The target is a DUF2716 domain-containing protein from Ohtaekwangia.

Target sequence: MKIWTALTESECNEVWEKLHQHFSFPRIHTDKPLHKFSIRHIWGDENYIHDLERKALDILISITAPGEKVLALDWEHTCYRVDLRHHKENPKAENIFHIPFIPDGDYYIYLTEDFENVWFGHPWEETITVIGEKLMAATFNNLPEAFKE

Starting binder: DEEMRIKIRLLIREKRKEFAKEGKPFKVFNFINMFFNDARYYVEKKKGKKLTEEEAEKVIDEFFSYPEEELEEKLKSGNLRELLIELVEKVLNE

Backbone model:
Amino acid sequence: MKIWTALTESECNEVWEKLHQHFSFPRIHTDKPLHKFSIRHIWGDENYIHDLERKALDILISITAPGEKVLALDWEHTCYRVDLRHHKENPKAENIFHIPFIPDGDYYIYLTEDFENVWFGHPWEETITVIGEKLMAATFNNLPEAFKE
Amino acid sequence: DEEMRIKIRLLIREKRKEFAKEGKPFKVFNFINMFFNDARYYVEKKKGKKLTEEEAEKVIDEFFSYPEEELEEKLKSGNLRELLIELVEKVLNE
Repeated sequence: MKIWTALTESECNEVWEKLHQHFSFPRIHTDKPLHKFSIRHIWGDENYIHDLERKALDILISITAPGEKVLALDWEHTCYRVDLRHHKENPKAENIFHIPFIPDGDYYIYLTEDFENVWFGHPWEETITVIGEKLMAATFNNLPEAFKE
Repeated sequence: DEEMRIKIRLLIREKRKEFAKEGKPFKVFNFINMFFNDARYYVEKKKGKKLTEEEAEKVIDEFFSYPEEELEEKLKSGNLRELLIELVEKVLNE
């Protein structure tokens, strides 16, 4: 069973078009609840980075049903559907994250297929914005240390 | 290509962590991934050769050997991509 499945070019184009329609990417305009967290302070402390990556995975898993995949997007490059539960259960080196949770110099985005919950990494603002009722609640229930500032 | 993008991202993250530990915030880190990959695509197509992981590491090391003030000036003037093209060409010609 594939954990990471590359989107076709057509699927990728449709996902980005819907992202624009729902949120006016890259400026986020939505009536959904959201919270924007600064991450510009994380680079000097490995503990912030490791905690954030671990909790991001757990947070995103917590808002999915068993077997539910999420969309993982890389601006103008290969995007994926990923089963994050199976990724976490399979700690082999070859199962590294194709798409990071932290925006290391590019837009990296995770979202549910219904576009209701979005983990949005903005490389130039140096922020992560969580969008959607379930994702916000899950994030604050397991708040990364970096988000506490 | 996917593997190279991941390698470049990890190499640059390590440099970013090094700079941050020394108290050196550096706006170039917000743009370098995009510019390096763009320069790499351009030179690889031009030369018909692919950058290896060791060559990518050499480009990153040489890029960050430049004075920070010089790199920031190149970013402001739109010349950062040109520097990366020169560095990728240099490494692929070795």

All structures and binding outcomes here are computed predictions, not measurements.

## Trial 1: Positions 9 and 13

True or false: the R9Q/R13M variant is predicted to bind less tightly than the starting binder, our first template.

Result: True, far less tightly. In the template's first helix, Arg9 lies against target Pro100, Asp104 and Tyr108, while Arg13 touches Trp43 and forms salt bridges with Glu53 and Asp104. The variant has no reliable placement, plausibly because neutral side chains leave these acids without partners.

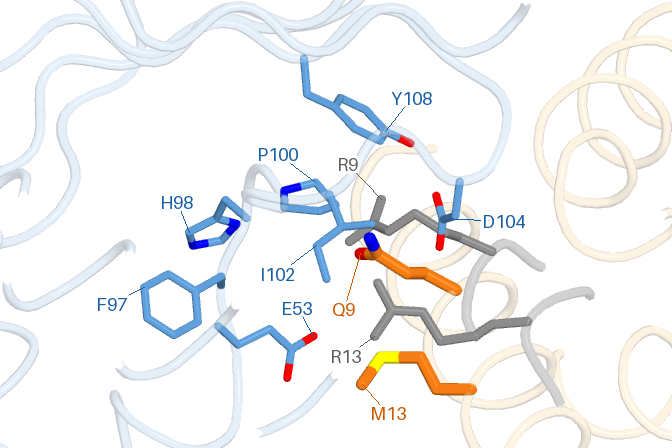
R9Q and R13M near target Glu53, Pro100 and Asp104, with old side chains gray, new ones orange and target residues blue. These views use one predicted model apiece and draw its polar contacts as dashes; a bond that most other predictions lack is treated as absent in the text.

## Trial 2: Along helix 1

Would the R5E/R9Y/K17L/A20L variant be expected to bind less well than the template?

Result: Yes, far less well. Binder Arg5 normally pairs with target Asp74, Lys17 pairs with Glu46, and Ala20 rests against Trp43. Removing positive charges and putting glutamate near Asp74 probably suits this acidic surface poorly, but the model cannot dock the variant convincingly, and no substitution can be singled out.

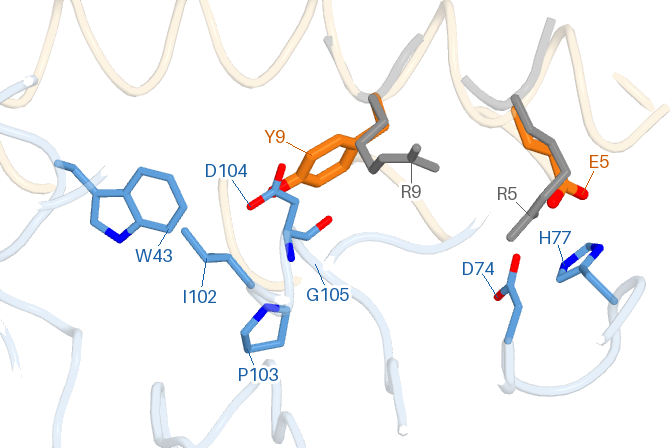
R9Y and R5E near target Asp74, His77 and Asp104, with the variant overlaid on the template's pose.

## Trial 3: Positions 9, 13, 16 and 29

Is the R9L/R13F/R16Y/F29Q variant a weaker or stronger predicted partner?

Result: Much weaker, it appears. In the template, Arg16 lies against target Trp43 and pairs with Glu126, while Phe29, in helix 2, only grazes Gly105. Leucine and aromatic rings offer bulk but cannot make arginine's salt bridges, which may be why no dependable complex emerges.

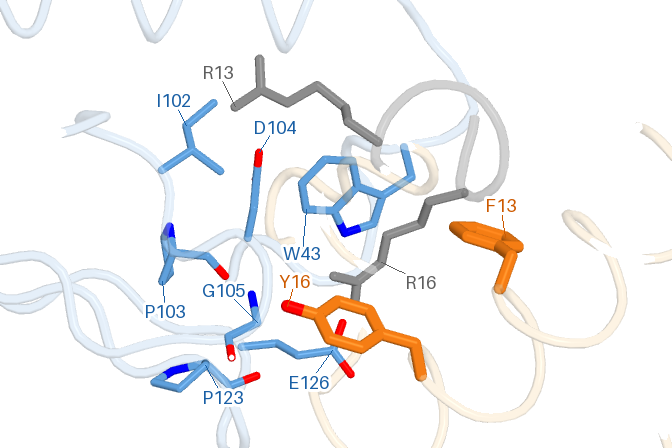
R16Y and R13F near target Trp43, Asp104 and Glu126, with the variant overlaid on the template's pose.

## Trial 4: Position 37

Following N37S, how does predicted binding compare with the template's?

Result: It is better. Asn37, in helix 2, has no lasting contact with the target, whereas the shorter serine hydrogen-bonds to His77. Binder Glu2 and Arg5 also gain hydrogen bonds, to target Thr78 and Tyr108 respectively, suggesting a closer fit nearby. This variant becomes the template.

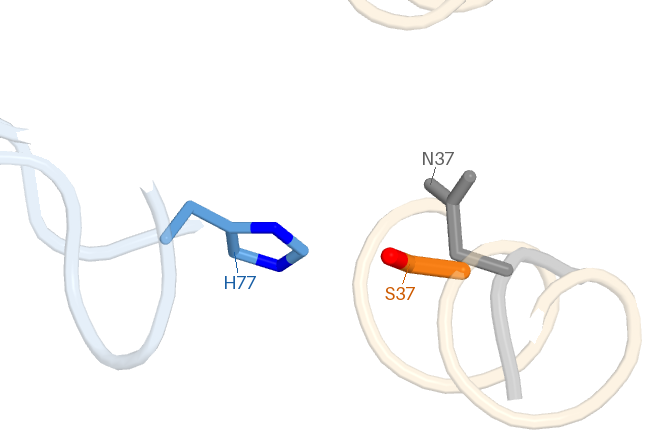
N37S beside target His77.

## Trial 5: Positions 2, 5, 34 and 37

True or false: E2N/R5N/M34I/S37K weakens predicted binding.

Result: False; binding is roughly equal. Binder Asn5 loses arginine's salt bridges to target Asp74 and Asp106, but Lys37 takes them over, perhaps compensating from the other helix. Binder position 2 shifts from target Thr78 to His98, and position 34 trades contact with Tyr107 and Trp124 for a backbone hydrogen bond to Gly105. The template stays.

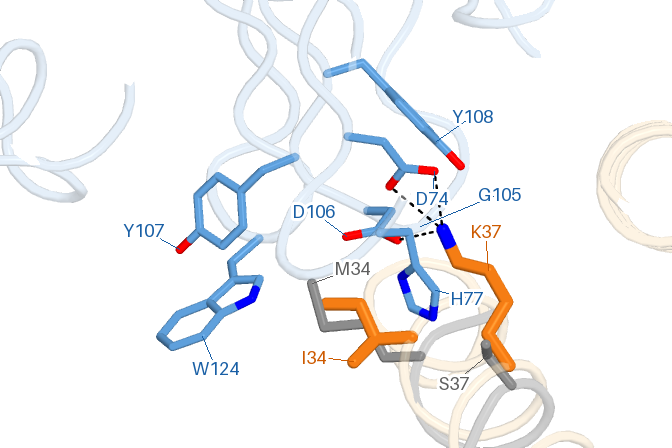
M34I and S37K near target Asp74, His77, Gly105 and Asp106.

## Trial 6: Position 29

Would the F29R variant be expected to bind less well than the template?

Result: Yes, much less well. Binder Phe29 only brushes target Gly105, and arginine finds no stable partner. Farther away, the hydrogen bonds that Glu2 and Arg5 gained in trial 4 disappear. Local contacts do not explain so large a drop; the phenylalanine may support the binder's own fold.

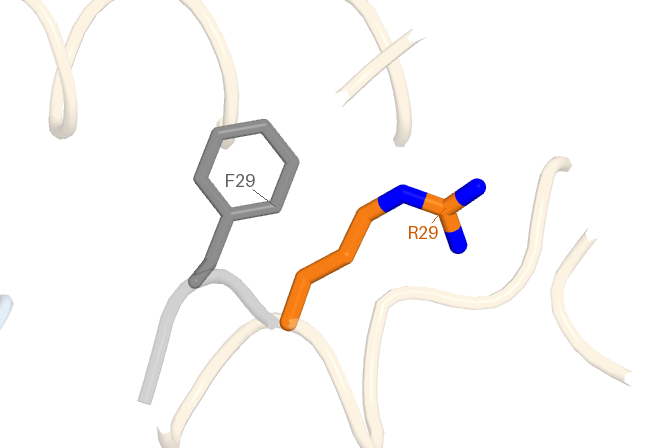
F29R, with no target residue close enough to be drawn.

## Trial 7: Positions 13 and 16

Is the R13K/R16E variant a weaker or stronger predicted partner?

Result: Far weaker, it appears, with no trustworthy docking. Binder Lys13 keeps the charge that faces target Glu53 and Asp104, but lacks arginine's broad hydrogen-bonding tip. Glu16 reverses the charge facing target Glu126. Repulsion is a likely cause, though either substitution could contribute.

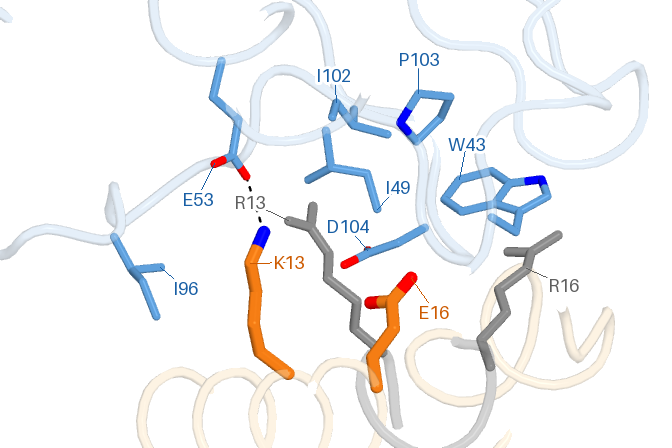
R13K and R16E near target Trp43, Glu53 and Asp104.

## Trial 8: Positions 2 and 16

Following E2I and R16L, how does the binder fare against the template?

Result: Its predicted binding is much worse. Binder Ile2 leaves target Thr78 for Tyr80 and His98. Leu16 still touches target Trp43 but cannot pair with Glu126, and binder Asn30 loses contact with Pro123 and Trp124. Nonpolar contact alone seems insufficient at position 16, although that substitution is not isolated.

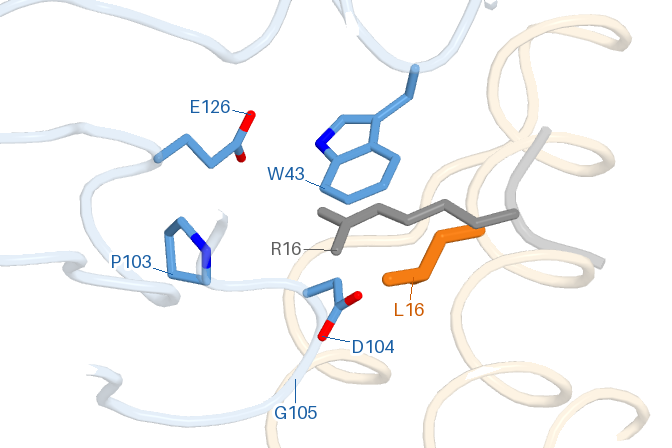
R16L near target Trp43, Asp104 and Glu126.

## Trial 9: Positions 13, 16, 17 and 34

True or false: the R13K/R16I/K17M/M34H variant is predicted to bind less tightly than the template.

Result: True, by a wide margin. Binder Ile16 and Met17 cannot keep the salt bridges to target Glu126 and Glu46, and Arg13 is again replaced. Binder Met34 normally lies against target Asp106, Tyr107 and Trp124, but with the variant's placement uncertain, histidine's effect there cannot be judged.

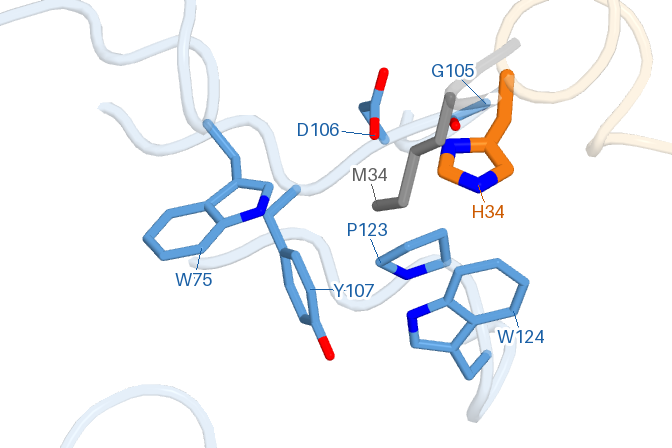
M34H near target Trp75, Asp106, Tyr107 and Trp124.

## Trial 10: Positions 2, 9, 13 and 16

Would the E2Q/R9N/R13N/R16K variant be expected to bind less well?

Result: Yes, far less well, and no credible complex forms in the model. The new side chains are all polar, but asparagine is short and neutral. It probably cannot replace Arg9's reach to the backbone of target Phe97, or Arg13's pairing with Glu53 and Asp104, even with positive charge retained at binder position 16.

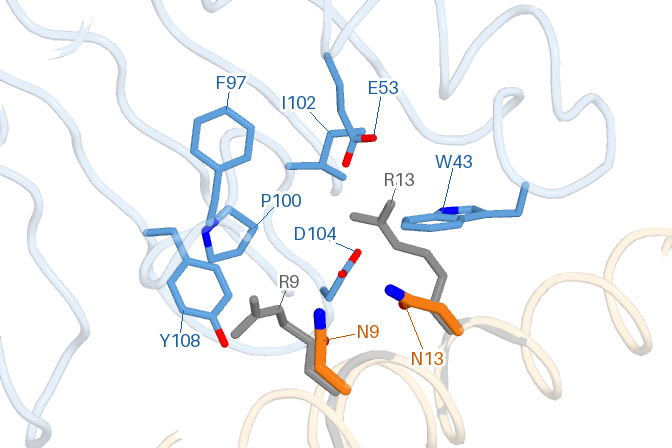
R9N and R13N near target Glu53, Phe97 and Asp104, with the variant overlaid on the template's pose.

## Trial 11: Positions 2 and 31

Is the E2L/F31Y variant a weaker or stronger predicted partner?

Result: Stronger, it appears. Binder Leu2 gives up glutamate's hydrogen bond to target Thr78 and settles against His98, while Tyr31 keeps phenylalanine's contact with Trp124. Binder Arg9 and Arg16 gain hydrogen bonds to the target backbone at His98 and Asp104, though Arg5 loses its bond to His77. Shedding a negative charge near an acidic surface may help, but the credit cannot be divided. Both substitutions enter the template.

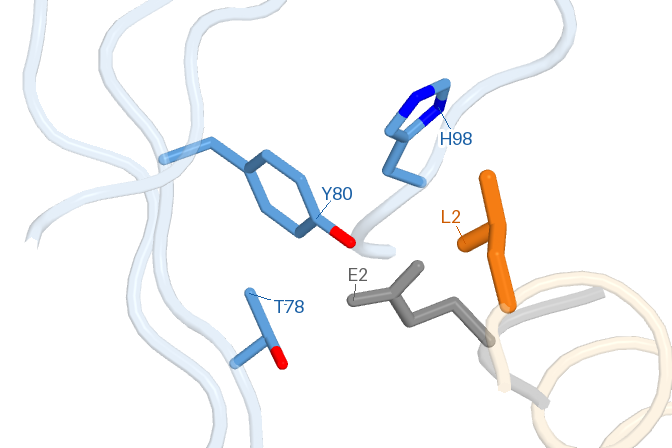
E2L near target Thr78, Tyr80 and His98.

## Trial 12: Positions 30 and 79

Following N30P and N79E, how does predicted binding compare with the template's?

Result: It is far worse. Binder Asn30 lies against target Trp124, whereas proline touches Trp43 and makes a backbone hydrogen bond with Gly105. Binder Arg13 loses contact with Trp43. Position 79, in helix 5, has no persistent target contact in either form, so suspicion falls on the rigid proline, which may reposition helix 2.

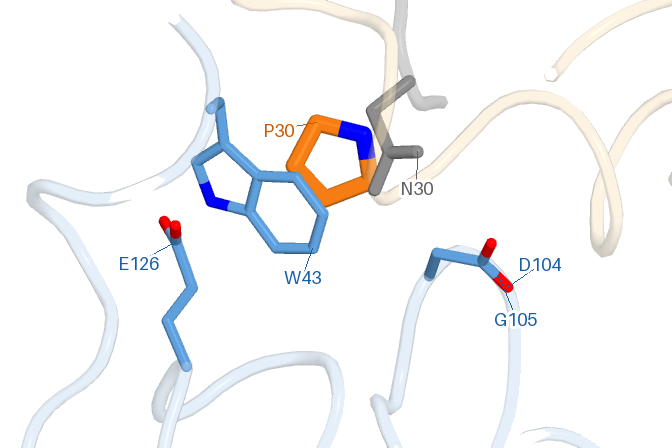
N30P near target Trp43, Gly105 and Glu126, with the old binder overlaid on the new pose.

## Trial 13: Positions 17 and 68

True or false: K17I/E68P weakens predicted binding.

Result: False; binding is about equal. Binder Ile17 keeps lysine's contact with target Glu46 and Ile49, but loses Trp43 and the salt bridge to Glu46. Binder Lys21, a helical turn along, picks up that bridge. Position 68, in helix 4, makes no lasting target contact before or after. The template stays.

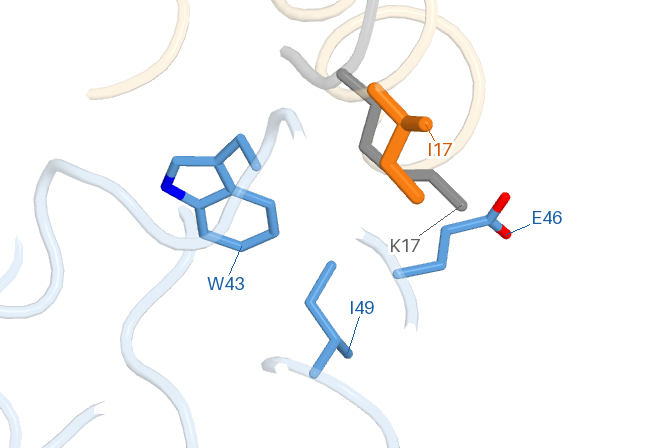
K17I near target Trp43, Glu46 and Ile49.

## Trial 14: Position 17

Would K17I alone be expected to bind less well than the template?

Result: No, about as well. Again binder Lys21 takes over target Glu46, while Arg16 loses its hydrogen bond to the Asp104 backbone and Asn30 gains one to Glu126. The exchanges seem to balance, and E68P apparently matters little. The template is unchanged.

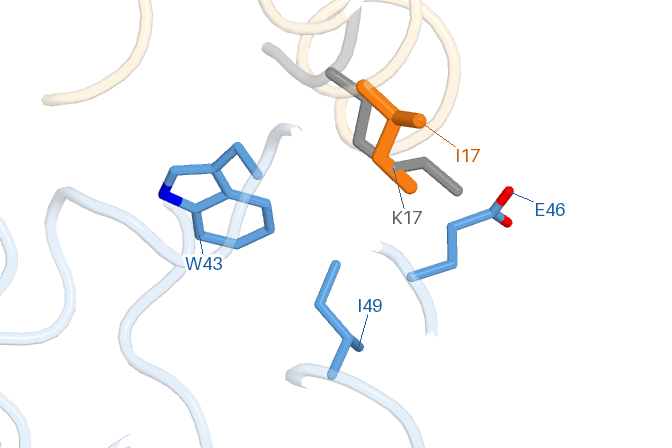
K17I alone, beside target Trp43, Glu46 and Ile49.

## Trial 15: Positions 17, 26, 32 and 34

Is the K17I/F26L/I32L/M34H variant a weaker or stronger predicted partner?

Result: Stronger, it appears. Where binder Met34 touches target Trp124, His34 meets Trp75, hydrogen-bonds to Asp106 and forms a backbone hydrogen bond with Gly105. Since K17I alone changes little, this polar fit is a plausible source of the gain. However, binder Leu26, in a loop, and Leu32, in helix 2, could help indirectly despite having no stable target contacts. All four substitutions enter the template.

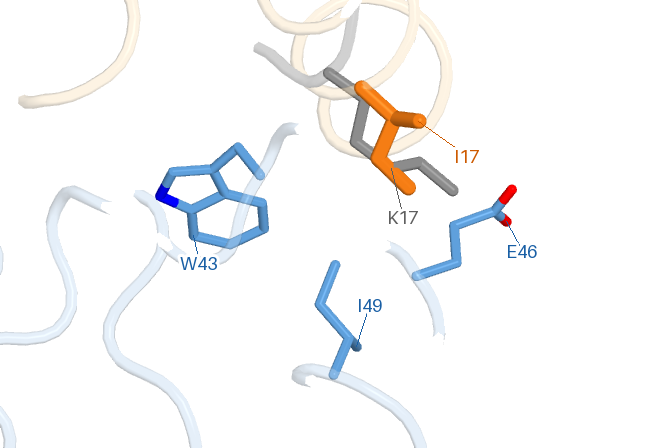
K17I in this combination, near target Trp43, Glu46 and Ile49.

## Trial 16: Position 5

Following R5F, how does the binder compare with the template?

Result: It is predicted to bind worse. Binder Arg5 pairs with target Asp74 and Asp106 and lies against His77; phenylalanine keeps none of this. Unlike in trial 5, no Lys37 steps in, suggesting that these aspartates need a positive partner from one helix or the other. Arg5 stays.

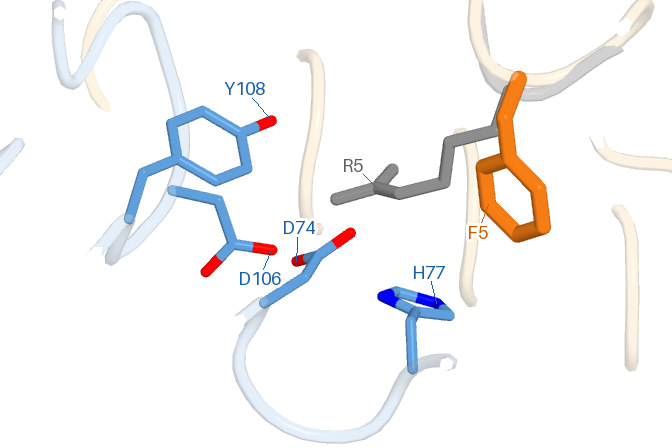
R5F near target Asp74, His77 and Asp106.

## Trial 17: Position 17

True or false: the I17W variant is predicted to bind less tightly than the template.

Result: True. Tryptophan keeps isoleucine's contacts with target Glu46 and Ile49 and extends to Gly44 and Asp45, while binder Arg16 gains a salt bridge to Asp104. Yet binder Lys21 loses its bridge to Glu46, perhaps crowded out by the ring. Ile17 stays.

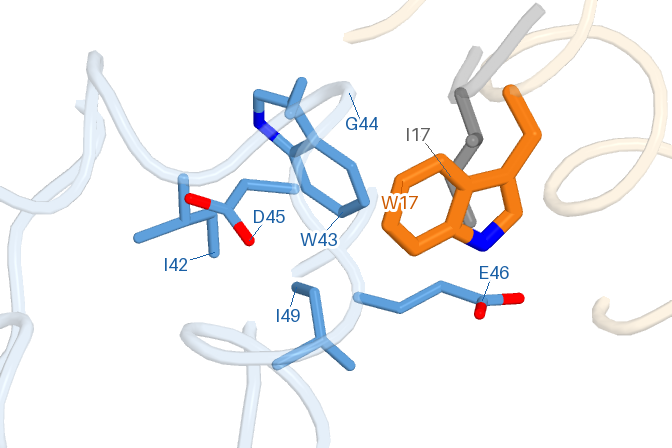
I17W near target Gly44, Asp45, Glu46 and Ile49.

## What the predictions favor

The best design comes from trial 15 and carries E2L, K17I, F26L, F31Y, I32L, M34H and N37S. It docks confidently and is predicted to bind far better than the starting binder.

Final binder: DLEMRIKIRLLIREKRIEFAKEGKPLKVFNYLNHFFSDARYYVEKKKGKKLTEEEAEKVIDEFFSYPEEELEEKLKSGNLRELLIELVEKVLNE

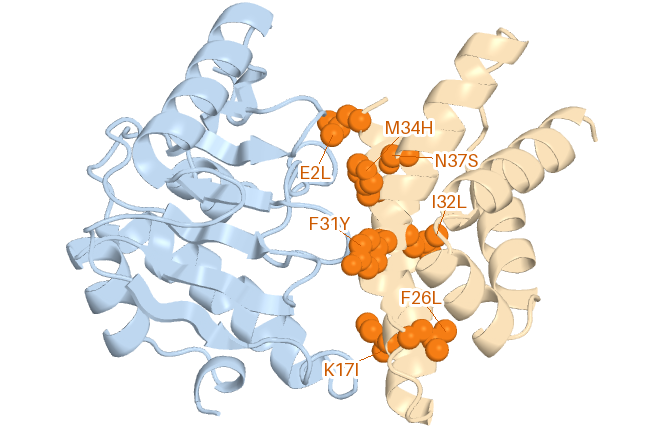
The final complex, with the target pale blue, the binder pale orange and side chains that differ from the start as orange spheres.

The predictions favor long, positive side chains along binder helix 1: Arg5 for target Asp74 and Asp106, Arg9 for the His98 backbone and Pro100, Arg13 for Glu53 and Asp104, and Arg16 for Glu126 and Trp43. Every variant replacing Arg9, Arg13 or Arg16 fares far worse, though none is changed alone. Around them, moderate nonpolar side chains fit: Leu2 against target His98, Ile6 against Ile96, and Ile17 against Ile49, with binder Lys21 pairing with Glu46.

On helix 2, they favor compact polar side chains: Asn30 for target Glu126, His34 for Asp106, and Ser37, which reaches His77 when first introduced. An aromatic ring at binder position 31 covers target Trp124.

They argue against leaving the target's acids unpaired, placing glutamate opposite them, or putting arginine at binder position 29, proline at 30 or tryptophan at 17.